# A nanobody against a Pedobacter T9SS sorting domain

The starting design is a 117-residue nanobody (VHH) that lies across the strands and an adjoining loop of its target, a T9SS type A sorting domain-containing protein from Pedobacter.

Target sequence: MPEIKANIQPYKPSYMSIGGSGMFNTYSTIPKSATTANGKDKLLSIVKIYPNPVEDQLNIILSIGKDGTQTTIKIIDLLGNEVVTLANERLNAGEQTKSFTIPSRLNAGIYFLRVVAGSESQVKRISVL

Starting binder: QWQLVESGGGLVQAGGSLRLSCTASGFISGIYLTGWYRQTAGNEREWVASIFSDGDATYADSVKGRFTISRDNAKNTVYLQMNSLKPEDTAVYYCAAAAPGSHYNSWGQGTPVTVSS

Structure prediction before any mutation:
Amino acid sequence: MPEIKANIQPYKPSYMSIGGSGMFNTYSTIPKSATTANGKDKLLSIVKIYPNPVEDQLNIILSIGKDGTQTTIKIIDLLGNEVVTLANERLNAGEQTKSFTIPSRLNAGIYFLRVVAGSESQVKRISVL
Amino acid sequence: QWQLVESGGGLVQAGGSLRLSCTASGFISGIYLTGWYRQTAGNEREWVASIFSDGDATYADSVKGRFTISRDNAKNTVYLQMNSLKPEDTAVYYCAAAAPGSHYNSWGQGTPVTVSS
């Protein structure tokens, strides 16, 4: 299925809006499930992906829980083909912003952004224009 | 070569539930991603939900909270539990899967779902 045009409403990875930085820190300091319901030592959290939809520059804010964590970031199409490797490197603990250029050869459509850090992984949907 | 068979579609009233099954047959060397898609007449297929072999799942906004994708590795089967169905969920539902070393997936015939008001 090389071309699926899902008319999905753009996902806004923003947690809290701009004006919501009041006393509860916009929940962005603790995304509603960043600590998970009961877990606290998450090795990987995808904090924000923007813009989405993306035309050419994709920004990813990651939180890594442990120094020296082997991390891969890949774009996977809806059929499971790994179409781009954006990163394959060790990352240190903390929040990090990674910026990438989306290859122009990718057709417009829905893709999965998959981050694997150590034994943990997370996947987010992205739309490419 | 392996094939996917969708089943479990049918007619249901709005607010009802259905569980779709996507079963793989033939030689399989480890499916790592399975997805559900749906299509109405005259429209392109719409992605609904996907699940990786480690259980990591993601959903289209239109179904999040109502649909749950799950897998049973022993049966080579992925399920789509569809709750709180709405007339706009009416479509033919298809599954597709990927495995390491597989460069190609095919669509089956799909399983029709009709949600009446």

Residues are numbered sequentially along each chain, without an antibody numbering scheme. All structures and binding changes here are computed, not measured.

The binder's CDR2 covers the strands, where its S50, F52, D56 and T58 meet a surface built around target F112 and V123. Binder W47 lies against target L78, I110, F112 and R125, while binder D54 and D61 form salt bridges with target R114 and R125, respectively. At the loop, binder Y32, L33 and A98 gather around target G80, and binder Y37 hydrogen-bonds to the backbone of target L78.

Each variant is built on and compared with the best design so far, called the reference.

## Around the strands and the loop

The F52Y variant's predicted affinity sinks below that of the reference. Binder F52, in CDR2, rests against target I76, R114 and V123. Tyrosine keeps the ring but adds a hydroxyl, which may lack room or a hydrogen-bond partner there. The variant has no reliable pose, so this explanation is an inference.

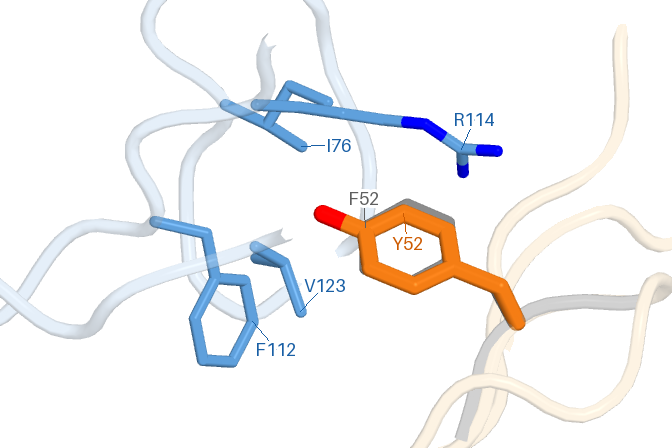
F52Y laid onto the reference pose, with the old side chain gray, the new one orange, and target I76, F112, R114 and V123 blue. Each close-up shows one of several predicted models, with close polar atoms joined by dashes; the description keeps to bonds found in a majority of the models.

The Y32K change is predicted to hurt binding. In CDR1, binder Y32 lies against target G80 and hydrogen-bonds to its backbone. Glycine leaves the backbone exposed to a flat ring, and a flexible, charged lysine probably covers it less well, although the lysine cannot be placed with confidence.

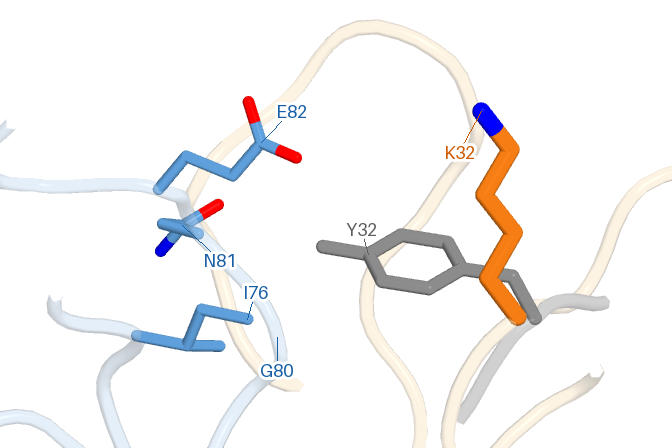
Y32K overlaid on the reference pose beside target I76, G80, N81 and E82.

T58G is expected to weaken binding. Binder T58, in CDR2, touches target F112 and V123. The new contacts are uncertain, but glycine removes the side chain and frees the backbone, either of which could loosen the fit against these hydrophobic residues.

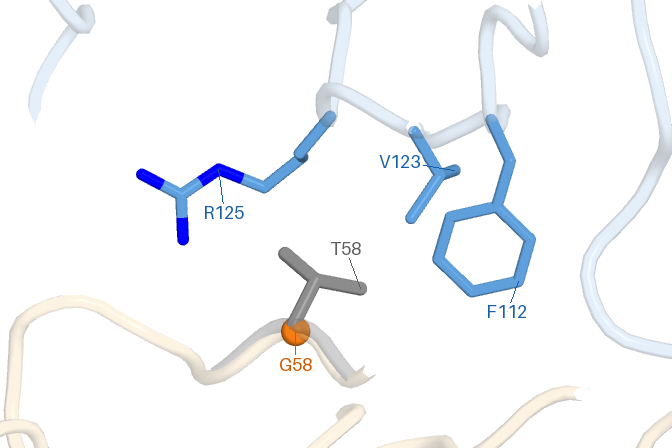
T58G overlaid on the reference pose with target F112, V123 and R125.

The A98Q variant binds the target worse, according to the prediction. Binder A98, in CDR3, sits against target G80. No dependable pose emerges for glutamine; one possibility is that its amide comes close to the loop without finding a partner to repay the loss of water.

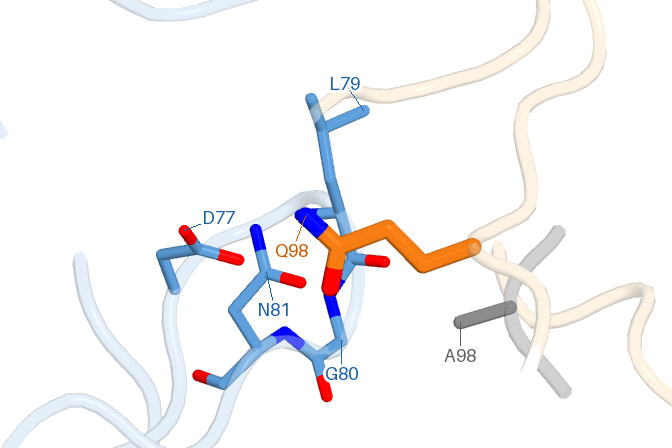
A98Q in the reference pose, near target D77, L79, G80 and N81.

## CDR1 and CDR3 at the target loop

Following Y32W, the binder's computed affinity stays about level with the reference. Tryptophan gives up the hydrogen bond to target G80 but still covers that residue, and it also reaches target Y11 and I76. The pose shifts: binder Y104 meets target L79, binder D56 loses its packing against target Q122 and V123, and binder A98 leaves target G80. These gains and losses may cancel, and the edit is not kept.

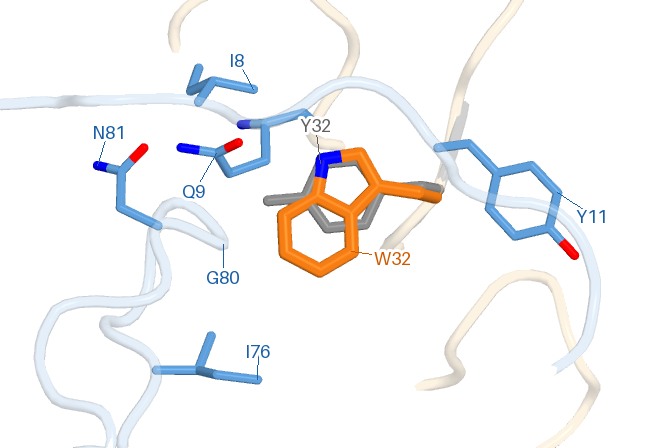
Y32W with the old binder laid onto the new pose, among target residues including Y11, I76 and G80.

N105T leaves the binder's modelled hold on the target much as it was. Binder N105, in CDR3, only grazes target L79, so another small polar residue may make little difference. The threonine's placement is uncertain, and the reference keeps asparagine.

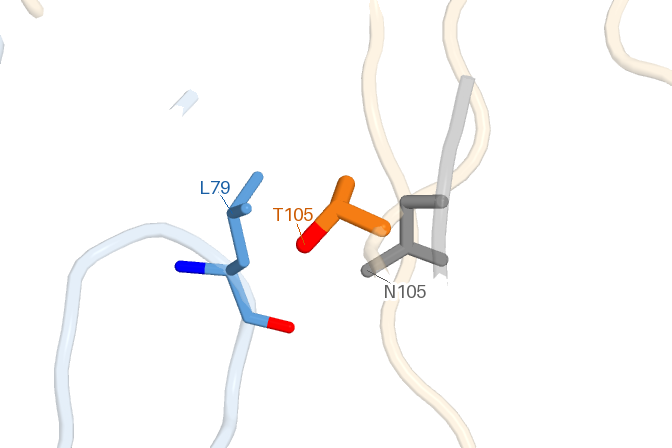
N105T overlaid on the reference pose next to target L79.

The N105V variant's predicted affinity falls below that of the reference. Valine resembles threonine in shape but has a methyl in place of the hydroxyl, which suggests that polarity is useful at this position. The faint original contact with target L79 does not explain the loss, and the variant offers no trustworthy pose.

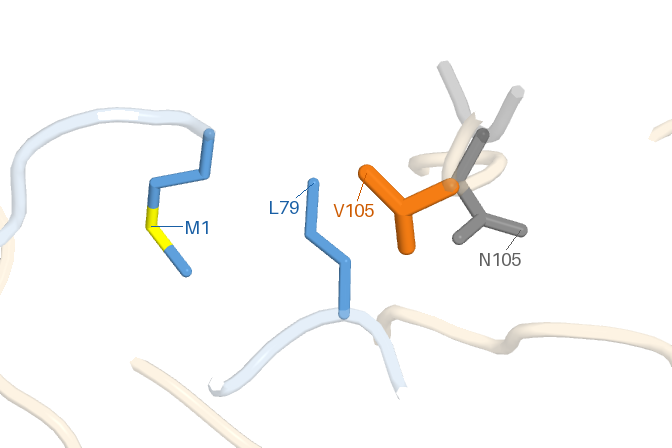
N105V in the reference pose, with target M1 and L79.

The Y32H+A97V change hurts predicted binding. Histidine puts a smaller, more polar ring where tyrosine meets target G80, while valine enlarges a CDR3 residue that has no consistent target contact. Neither new side chain is reliably placed, and the loss cannot be assigned to either edit alone.

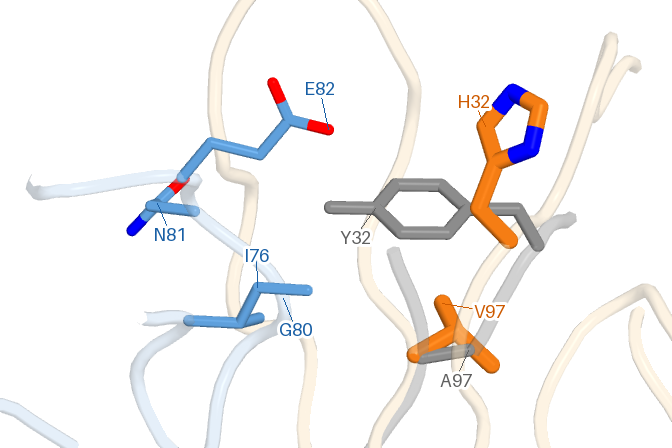
Y32H+A97V laid onto the reference pose, with target I76, G80, N81 and E82.

A98R is expected to weaken binding. It replaces the methyl group beside target G80 with a long, positively charged side chain. Arginine needs both space and suitably oriented hydrogen-bond acceptors, which it may not find as this reference sits, but the variant's pose is too uncertain to tell.

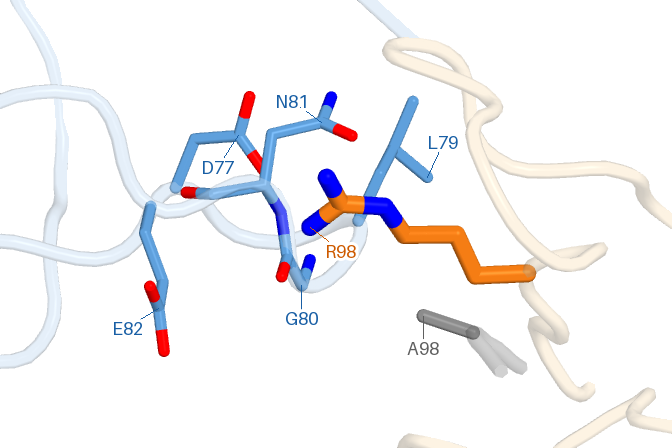
A98R overlaid on the reference pose near target D77, L79, G80, N81 and E82.

The L33K variant is predicted to bind the target worse. Binder L33, in CDR1, spans loop and strand by touching target G80 and F112. The lysine's contacts are unresolved, but burying a charge in this largely nonpolar spot is likely to be costly.

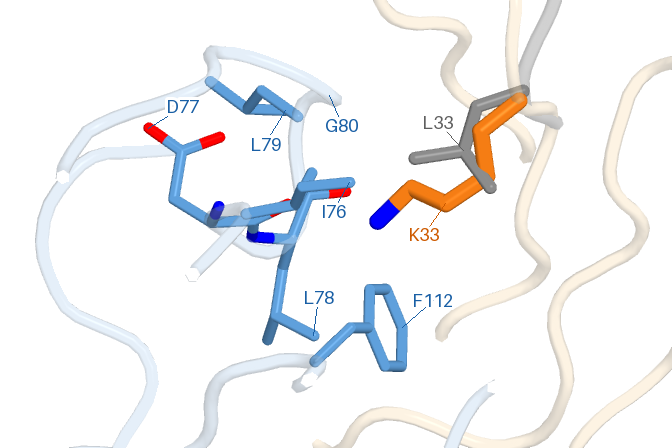
L33K in the reference pose, facing target I76 through G80 and F112.

Computed affinity decreases following Y32F+L33I. Phenylalanine lacks the hydroxyl with which tyrosine can bond to the target G80 backbone, and isoleucine moves the branch point of the side chain that meets target G80 and F112. Either change could disturb the fit. With the edits paired and no reliable pose, the cause stays open, and the starting design remains the reference.

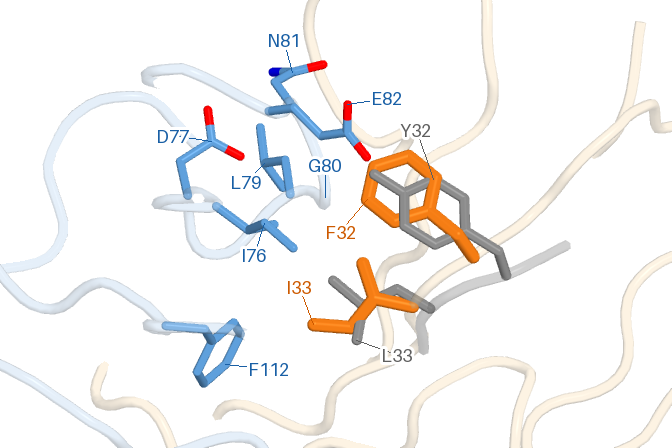
Y32F+L33I laid onto the reference pose, with target residues including I76, G80, E82 and F112.

## In and around CDR2

D56A leaves the binder's predicted hold on the target far tighter. Binder D56 lies against target Q122 and V123 and hydrogen-bonds to the V123 backbone; alanine keeps the packing without the bond. The pose shifts, so that binder F52 reaches target F112 and binder T58 bonds to the backbone of target R125. Meanwhile, binder Y37 loses its bond to target L78, and binder A98 loses its contact with target G80.

A plausible reading is that stripping water from a carboxylate beside a valine costs more than its hydrogen bond returns, whereas a methyl group suits that surface. D56A is carried forward in the new reference.

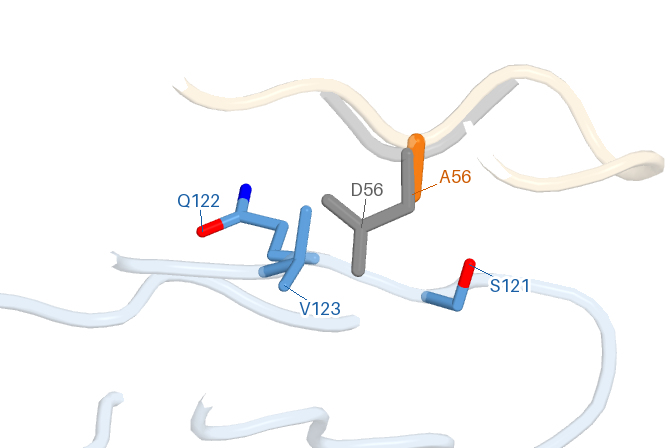
D56A with the old binder laid onto the new pose, beside target S121, Q122 and V123.

The I28A+Y59N variant's predicted affinity rises above that of the D56A reference. Neither binder position, 28 in CDR1 or 59 in CDR2, makes a steady target contact before or after the change. The pose shifts, and the bond from binder T58 to the target R125 backbone disappears. These contacts do not explain the gain, which may come indirectly from the shape of the binder's loops. Both edits are carried forward, though neither can be credited separately.

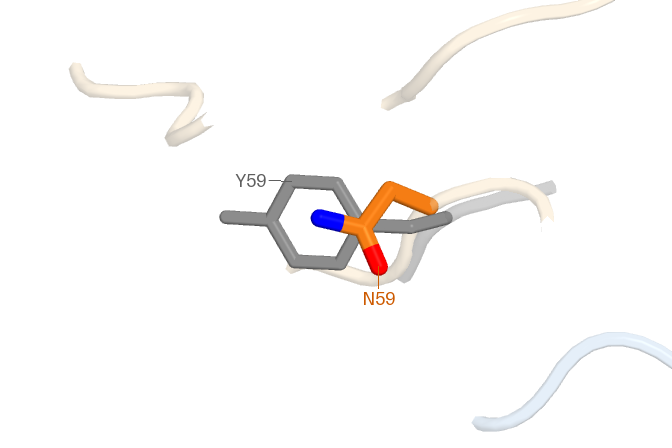
The Y59N edit, with no target residue close enough to be drawn.

The F52N change is predicted to hurt binding severely. In the current reference, binder F52 nestles among target I76, F112, R114 and V123. Asparagine has no dependable pose, but a short polar amide seems a poor substitute for a broad hydrophobic ring. Together with F52Y, this suggests a site that favors nonpolar bulk, and phenylalanine stays.

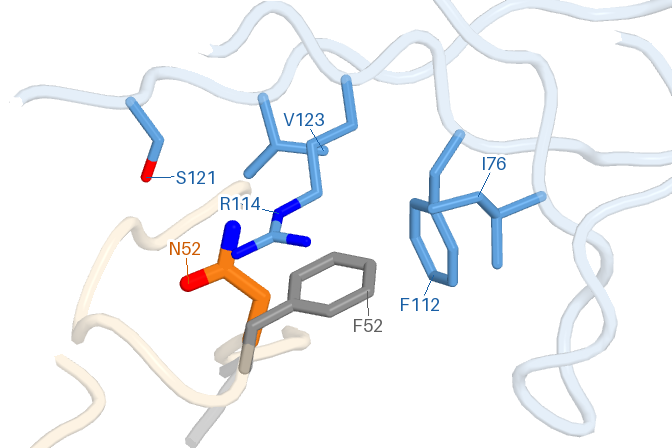
F52N overlaid on the reference pose among target I76, F112, R114, S121 and V123.

## CDR3 beside target L79

A98R, now made on the reference carrying I28A+D56A+Y59N, is expected to improve binding. Here binder A98 only brushes target L79, whereas arginine hydrogen-bonds to the L79 backbone and to target N81. The pose shifts again, and binder N105 replaces binder Y104 against target L79.

The same edit lowers predicted affinity in the starting design. The intervening edits probably seat the binder so that arginine can reach the loop's acceptors, which illustrates how the value of a substitution depends on its background. A98R is kept.

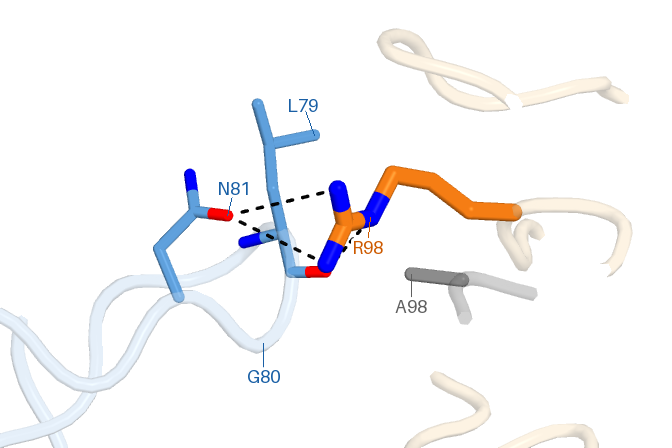
A98R beside target L79, G80 and N81.

## The whole interface

The best design of the series carries I28A+D56A+Y59N+A98R. It is predicted to bind far better than the starting design, and its interface is modelled with confidence.

Final binder: QWQLVESGGGLVQAGGSLRLSCTASGFASGIYLTGWYRQTAGNEREWVASIFSDGAATNADSVKGRFTISRDNAKNTVYLQMNSLKPEDTAVYYCAARAPGSHYNSWGQGTPVTVSS

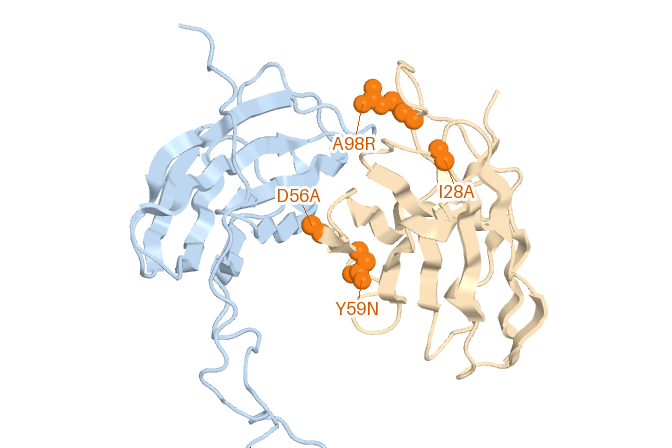
The final complex, with the target pale blue, the binder pale orange, and the side chains that differ from the start as orange spheres.

On the target's strands, the predictions favor a largely nonpolar center. Binder F52 covers target I76, F112 and V123, with L33 and T58 of the binder also meeting F112. A small, uncharged alanine at binder position 56 is strongly preferred to aspartate. Binder W47 and S50, and the salt bridges from binder D54 and D61 to target R114 and R125, appear in both the starting and final models, although no variant tests them.

At the target's loop, the predictions favor a large aromatic residue at binder position 32, where the final tyrosine rests on target I76 and G80 and hydrogen-bonds to E82. They also favor a small polar residue at binder position 105, and arginine at 98 when D56A and the noncontacting pair I28A+Y59N are present. The binder changes they weigh against are lysine at 32 or 33, added polarity at 52, glycine at 58 and valine at 105, along with glutamine or arginine at 98 in the starting background.